# Nanobody changes against a colicin D C-terminal domain-containing protein

The target was a colicin D C-terminal domain-containing protein from unclassified Microcoleaceae.

Target sequence: MNFRKKSTPKKSKIIKSGKKCITKSGKKSRKHIKQSIKKRIYFQNKQLQEKFKHASDFGIQESWSLQNLTKFQIAIENHLQSSTTKVRRGTFRRMPVVHYFDPQTALNVFSDDKGYFISGWKLKENQLKAIIDTGNIGGG

Starting nanobody, numbered sequentially along the chain: QVQLVESGGGLVQAGGSLRLSCAASGFTIKTFIMAWYRQAPGKEREWVAAISPDGSLTKYADSVKGRFTISRDNAKNTVYLQMNSLKPEDTAVYYCYVLGGRGYWGQGTQVTVSA

Predicted structure:
């Protein structure tokens, strides 16, 4: 078993969503494109409420309310389903996480390794570079 | 496995009433915030109402305040929307939504309010 896999500095690009392949009729099933876009995580209400402080990064400028909390989760779900959102395993504060990040918007959402929502926000440039280069943010 | 099924929609004259139900299966709603959304043809889906897990806090869109009431019966795993004084502008497909979990949507029920 290779024990130090993630230490390689190469951006393994393992999550090359959207292989960019120009499809022709009749071969490659369309299901691959649609199914690979379905990125879903599990939300616990308390965690979502605690992370509402980041809702403005997702376009919700209003204060907390039941309406605006539902807007926040829906905005996170839309980010997860976006075709430009990429998936990278990494860390946050040395905890293993899965990042769902979009280089075009700089938004990132991350879950634990069991798929439970942890947090998300609009990345600063150095954070985005860290996710792309190593997958590790938050003082590792 | 997780399913939300809305029912109770239909055709009604302006000023009339309808009661929508959202029955959940495959999970228990009692720990989740539940919401109603609606979508008129050619428009974006819009929030209508939401209710806290124990029912103690409710919120409504301004366009429905005083006319619509959201409620829940956790023992029956069901959320309701009582719609009174209906207007043609309320015509839409109504969807149930679960905040939390994997963000589940129902299939929708059509409400049509004739002038």
């Amino acid at each position: 078993m290779n024990f130090r896999k993630k230490s390689t500095p190469k951006k393994s690009k393992i999550i090359k969503s959207g292989k960019k392949c120009i499809t022709k009729s009749g071969k490659k099933s369309r299901k691959h494109i649609k199914q690979s876009i379905k990125k879903r995580i599990y939300f616990q209400n308390k965690q979502l409420q605690e992370k509402f402080k980041h809702a403005s990064d997702f376009g919700i400028q209003e204060s907390w309310s039941l309406q605006n909390l539902t807007k926040f989760q829906i905005a996170i779900e839309n980010h997860l389903q976006s075709s430009t959102t990429k998936v990278r395993r990494g860390t946050f504060r040395r905890m293993p996480v899965v990042h769902y990040f979009d280089p075009q918007t700089a938004l990132n959402v991350f879950s634990d390794d069991k798929g439970y929502f942890i947090s998300g926000w609009k990345l600063k440039e150095n954070q985005l570079k860290a996710i792309i280069d190593t997958g590790n943010i938050g003082g590792g | 496995q997780v399913q939300l099924v809305e029912s109770g929609g239909g055709l009604v004259q302006a000023g009339g009433s309808l009661r929508l139900s959202c029955a959940a299966s495959g999970f228990t709603i009692k720990t989740f915030i539940m919401a109603w959304y609606r979508q008129a043809p050619g428009k974006e889906r819009e929030w209508v109402a939401a209710i806290s897990p124990d029912g103690s806090l409710t919120k409504y869109a301004d366009s429905v305040k005083g006319r619509f009431t959201i409620s829940r019966d956790n023992a029956k795993n069901t959320v309701y929307l009582q719609m009174n004084s209906l207007k043609p502008e309320d015509t839409a497909v109504y969807y149930c939504y679960v905040l939390g979990g994997r963000g589940y949507w129902g299939q929708g029920t059509q409400v049509t309010v004739s002038a």

Nothing was tested at the bench, so all structures and binding effects here are computed predictions.

## Round 1: L99I and G103A

These two CDR3 changes were predicted to be neutral together. Leu99 had packed against the target's Leu48, Leu69, Thr70 and Gln73, while Ile99 kept only Leu69 and Thr70. Ala103 improved on glycine's glancing contacts, packing against target Phe43, Gln73 and Glu77 and making a backbone hydrogen bond to Arg40. The pose shifted and other hydrogen bonds came and went, so gains and losses may have cancelled. The starting sequence remained the working design.

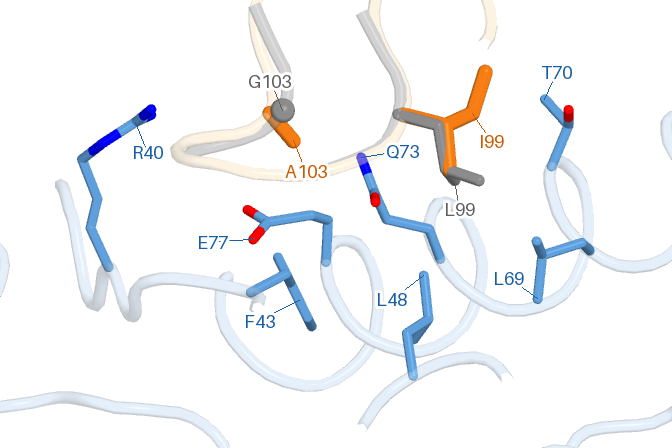
L99I and G103A near target Arg40, Leu69, Thr70 and Gln73, with old side chains gray, new ones orange and target residues blue. The close-ups each come from a single predicted structure, whose polar contacts are dashed; some don't hold up in repeat predictions, and the text doesn't count them.

## Round 2: Y97M and G101I

This CDR3 pair was expected to hurt badly and was dropped. Tyr97 had hydrogen-bonded to the target's Gln73 and Glu77 and rested on Ile74, while Gly101 had bonded backbone to backbone with target Phe43. The variant could not be placed reliably. Methionine lacks tyrosine's hydroxyl, and a branched isoleucine might obstruct the close backbone approach.

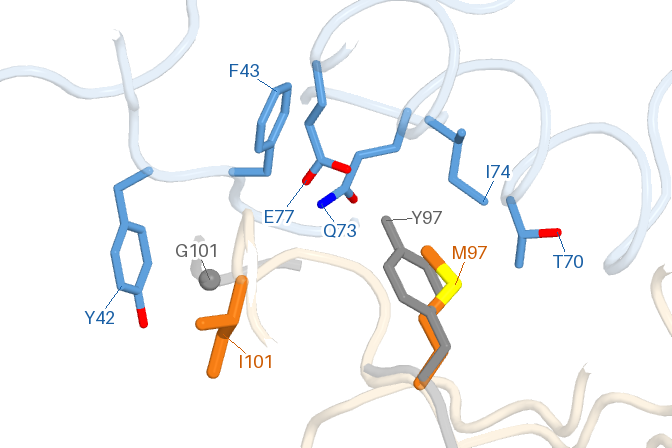
Y97M and G101I overlaid on the earlier pose, near target Phe43, Gln73, Ile74 and Glu77.

## Round 3: G100W and G103D

The prediction for these CDR3 changes was strongly deleterious, and neither was kept. Gly100 had made a backbone hydrogen bond to the target's Gln73, and Gly103 had brushed Arg40, Gln73 and Glu77. No convincing pose emerged. Tryptophan may have been too bulky, or aspartate may have been repelled by target Glu77.

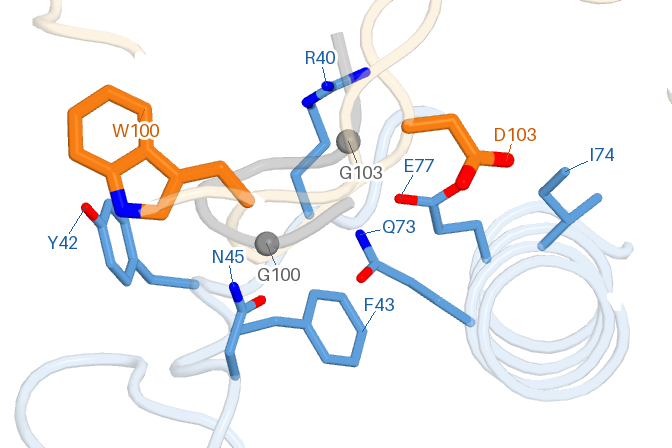
G100W and G103D overlaid on the earlier pose, near target Arg40, Gln73 and Glu77.

## Round 4: R102Y and G103A

Together, these CDR3 changes were expected to help, and both entered the working design. Arg102 had packed against the target's Arg40 and bonded to it through the backbone. In a shifted pose, Tyr102 spread across target Arg40, Ile41 and Tyr42, Ala103 packed on Glu77, and the binder's Val98 gained a backbone hydrogen bond to Gln73. A neutral ring plausibly suited this loop better than a second positive charge.

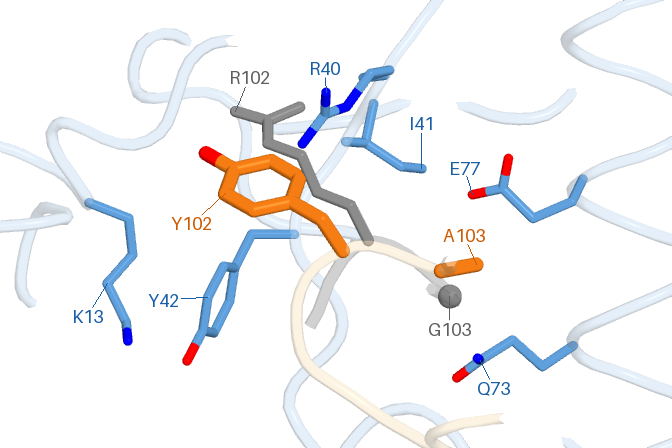
R102Y and G103A near target Arg40, Ile41, Tyr42 and Glu77, with the old binder overlaid on the new pose.

## Round 5: Y102F and Y104F

Removing both CDR3 hydroxyls was predicted to be deleterious, so the tyrosines stayed. The pose moved, but Phe102 still covered the target's Arg40, Ile41 and Tyr42. Tyr104 had hydrogen-bonded to Arg40, whereas Phe104 only grazed Arg40 and Glu77. That lost bond was a possible cause, though the changes were not separated.

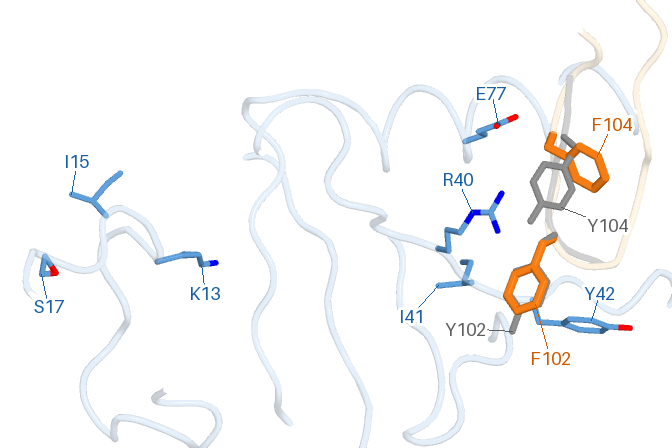
Y102F and Y104F beside target Arg40, Ile41, Tyr42 and Glu77.

## Round 6: I33D and L99F

A large loss of binding was predicted, and the pair was discarded. Ile33 in CDR1 had packed on the target's Leu66, and Leu99 had nestled among Leu48, Leu69, Thr70 and Gln73. The variant had no dependable pose. Aspartate may have put charge into a greasy contact, and phenylalanine may have overfilled leucine's space.

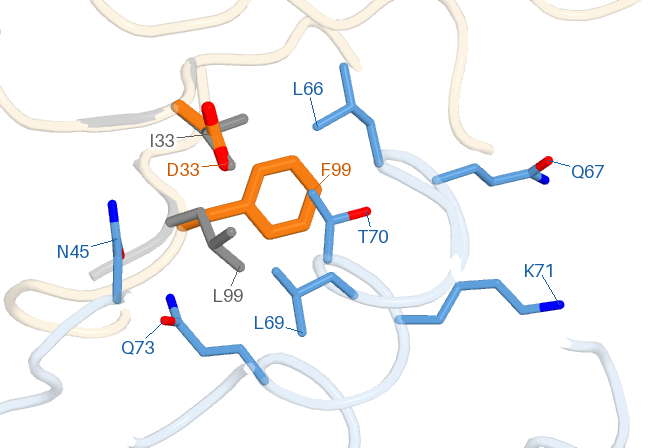
I33D and L99F overlaid on the earlier pose, near target Leu66, Leu69, Thr70 and Gln73.

## Round 7: F32S and Y102R

These changes were expected to hurt and were not carried forward. In CDR1, Phe32 had only skimmed the target's Tyr42 and Asn45, and Ser32 skimmed Asn45 alone. With the pose shifted, Arg102 kept just Tyr42 of tyrosine's three packing partners and brought its positive charge close to target Arg40. Repulsion and reduced packing were the likely costs.

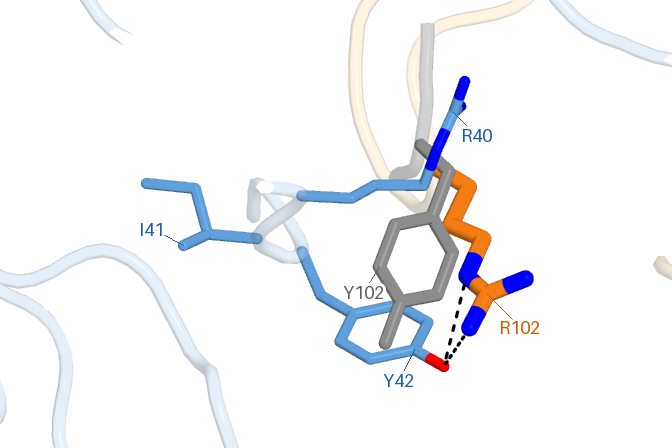
Y102R near target Arg40, Ile41 and Tyr42, with the old binder overlaid on the new pose.

## Round 8: A50V and L99I

This pair was predicted to be beneficial and joined the working design. Val50 in CDR2 packed on the target's Leu66 as alanine had, with more hydrophobic surface to offer. Ile99 held target Leu69, Thr70 and Gln73 but let go of Leu48. The pose adjusted, and the binder's Ala103 gained a backbone hydrogen bond to Arg40. L99I had also been part of a neutral pair in round 1, so any benefit from it may have depended on its surroundings.

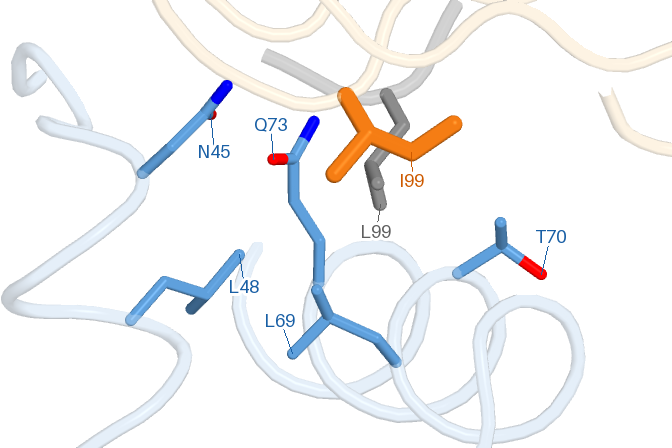
L99I among target Leu48, Leu69, Thr70 and Gln73.

## Round 9: Y97L and G100S

These CDR3 changes were expected to hurt severely and were rejected. Leu97 still touched the target's Ile74 but lost tyrosine's hydrogen bond and packing with Gln73. Ser100 preserved the backbone bond to Gln73 and added contact with Asn45.

The binder also shifted. Its framework residues Arg45 and Trp47 found new packing, but its Thr31 and Tyr37 lost hydrogen bonds to target Asn45 and Thr70, and its Ile99 left Leu69. The new contacts apparently could not compensate.

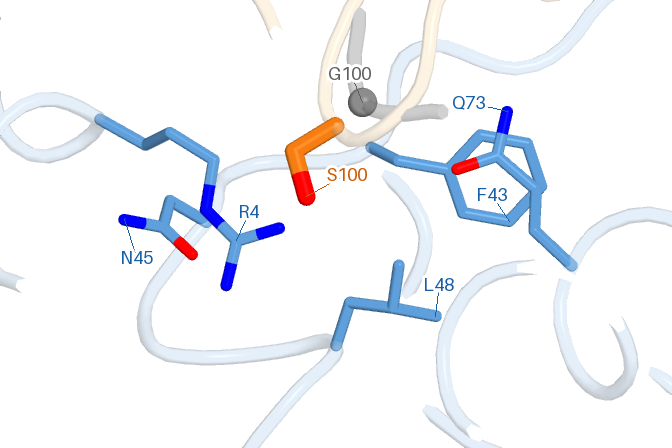
G100S near target Phe43, Asn45 and Gln73.

## Round 10: L57D and Y104Q

The predicted effect was beneficial, and the working design took both changes. Asp57 in CDR2 packed on the target's Leu66, as leucine had. Tyr104 was by now only brushing target Arg40, and Gln104 did the same. These unchanged contacts did not explain the gain.

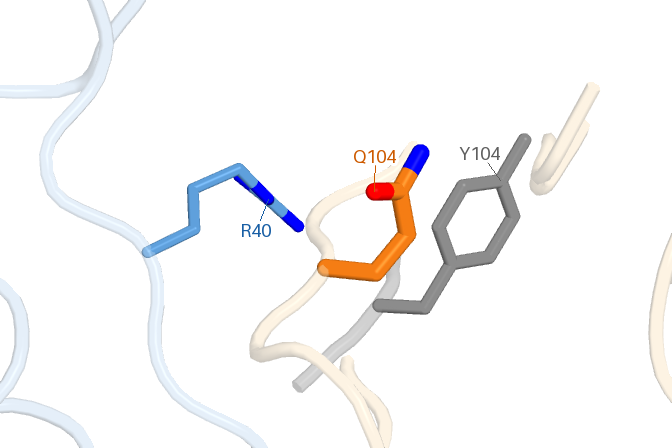
Y104Q beside target Arg40.

## Round 11: G100F and G101I

Replacing both glycines was predicted to be highly deleterious, and the working design was left alone. Their backbones had bonded to the target's Gln73 and Phe43 respectively, and the variant gave no trustworthy pose. Glycine permits close approaches and backbone angles that bulky residues disfavor, which this stretch of CDR3 may have needed.

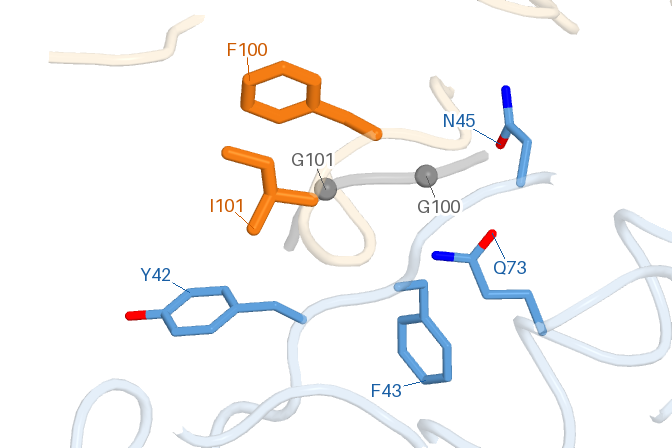
G100F and G101I near target Tyr42, Phe43, Asn45 and Gln73.

## Round 12: G100Y and G101Y

Two tyrosines here were expected to hurt greatly and were set aside. The glycines had supplied backbone bonds to target Gln73 and Phe43, but the variant could not be positioned with confidence. Added hydroxyls presumably did nothing to relieve crowding or backbone strain.

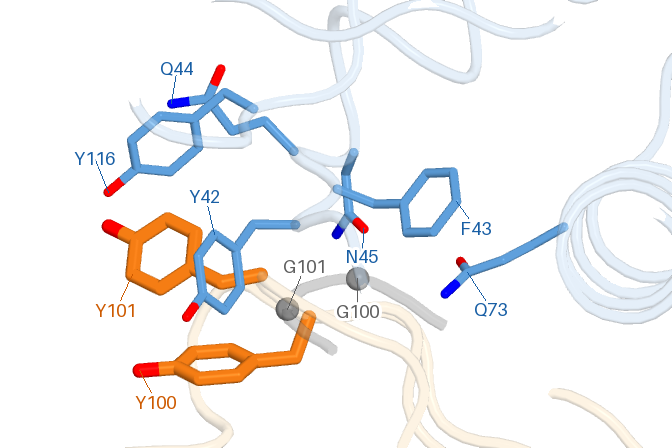
G100Y and G101Y near target Tyr42, Phe43, Asn45 and Gln73.

## Round 13: I99A and Y102G

Trimming these CDR3 side chains was predicted to be very deleterious, so neither change was retained. Ile99 had packed on the target's Leu69 and Thr70, while Ala99 made only faint contacts. Gly102 traded the ring's packing on target Arg40, Ile41 and Tyr42 for a backbone bond to Arg40. The binder's Val50 and Tyr97 gained contacts, and its Thr31 lost the bond to target Asn45. The missing side-chain packing probably dominated.

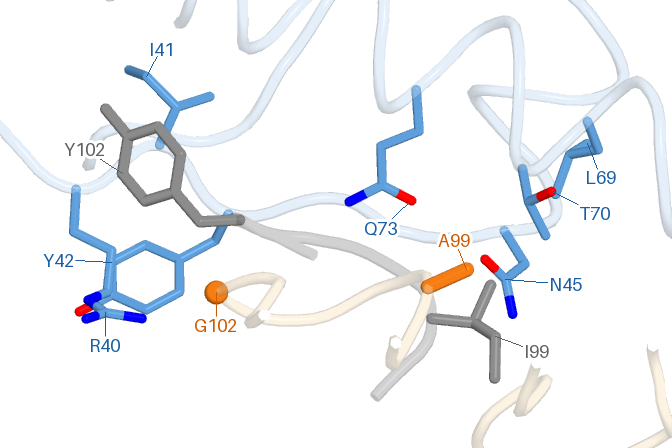
I99A and Y102G near target Arg40, Ile41, Tyr42, Leu69 and Thr70.

## Round 14: F32R and M34A

These CDR1 changes were expected to help, and both were adopted. Arg32, like phenylalanine, only grazed the target's Tyr42 and Asn45, and neither Met34 nor Ala34 made lasting target contact. Elsewhere, the binder's Val50, Tyr97 and Ile99 gained packing on target Gln67, Gln73 and Leu48 respectively. The effect may have been indirect, through how the loops settled.

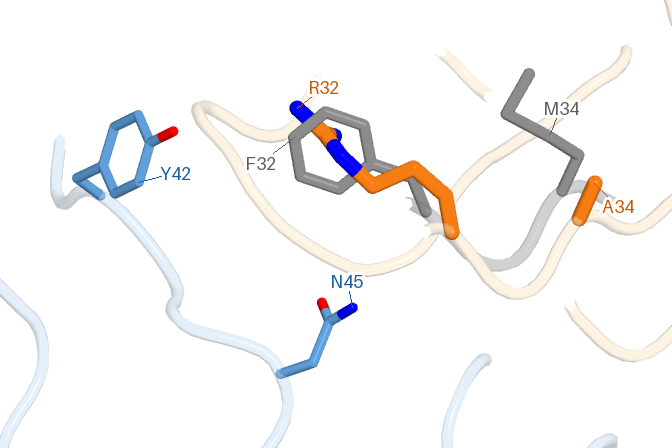
F32R and M34A near target Tyr42 and Asn45.

## Round 15: D57L and Y97W

This pair was predicted to be strongly deleterious and was not kept. Leu57 touched the target's Leu66 just as aspartate had. Trp97 packed on target Gln73 and Ile74 but lost tyrosine's hydrogen bond to Gln73. The binder's Val98 also lost its backbone bond to Gln73, and its Ala103 came off Glu77. Since earlier working designs had tolerated Leu57, the larger ring was the likelier cause.

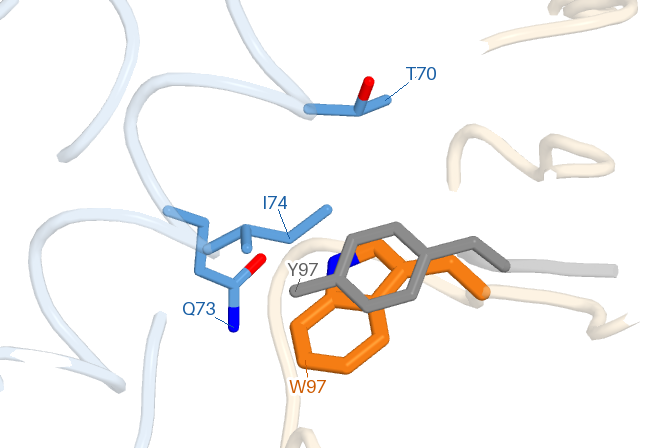
Y97W beside target Thr70, Gln73 and Ile74.

## The final design and what the predictions favor

The best design came from round 14 and carried F32R, M34A, A50V, L57D, L99I, R102Y, G103A and Y104Q. It was predicted to bind far better than the start, with a confidently modelled interface.

Final sequence: QVQLVESGGGLVQAGGSLRLSCAASGFTIKTRIAAWYRQAPGKEREWVAVISPDGSDTKYADSVKGRFTISRDNAKNTVYLQMNSLKPEDTAVYYCYVIGGYAQWGQGTQVTVSA

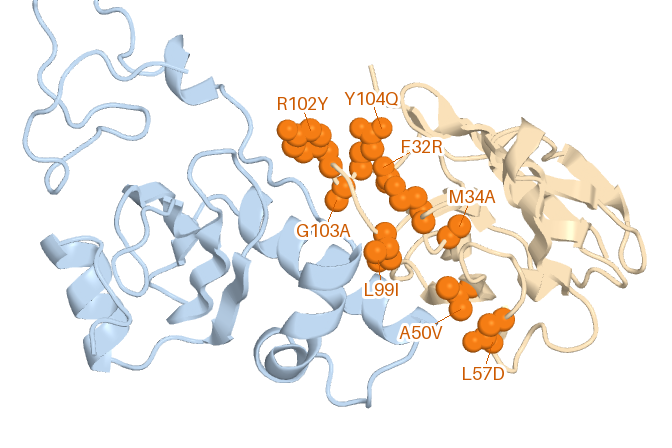
The whole final complex, with the target pale blue, the binder pale orange and side chains that differ from the start as orange spheres.

Changes always came in pairs, so preferences at single positions are inferences. Against the target's helices, the predictions favor Tyr97, which packs on Ile74 and hydrogen-bonds to Gln73, and a medium aliphatic residue at binder position 99 to meet Leu48, Leu69 and Thr70. The binder's Ile33 and Val50 cover target Leu66, while its framework residues Tyr37, Trp47 and Trp105 contact Thr70, Gln67 and Ile74 respectively.

Further along CDR3, the predictions favor Gly100 and Gly101 for backbone bonds to target Gln73 and Phe43. They also favor an aromatic residue, preferably tyrosine, at binder position 102 over target Arg40 to Tyr42, followed by a small alanine beside Glu77. Binder positions 57 and 104 accept polar residues.

The changes to avoid, by these predictions, are replacing the binder's Tyr97, adding side chains at 100 or 101, putting alanine or phenylalanine at 99, introducing aspartate at 33 or 103, and leaving 102 either without a side chain or positively charged next to the target's Arg40.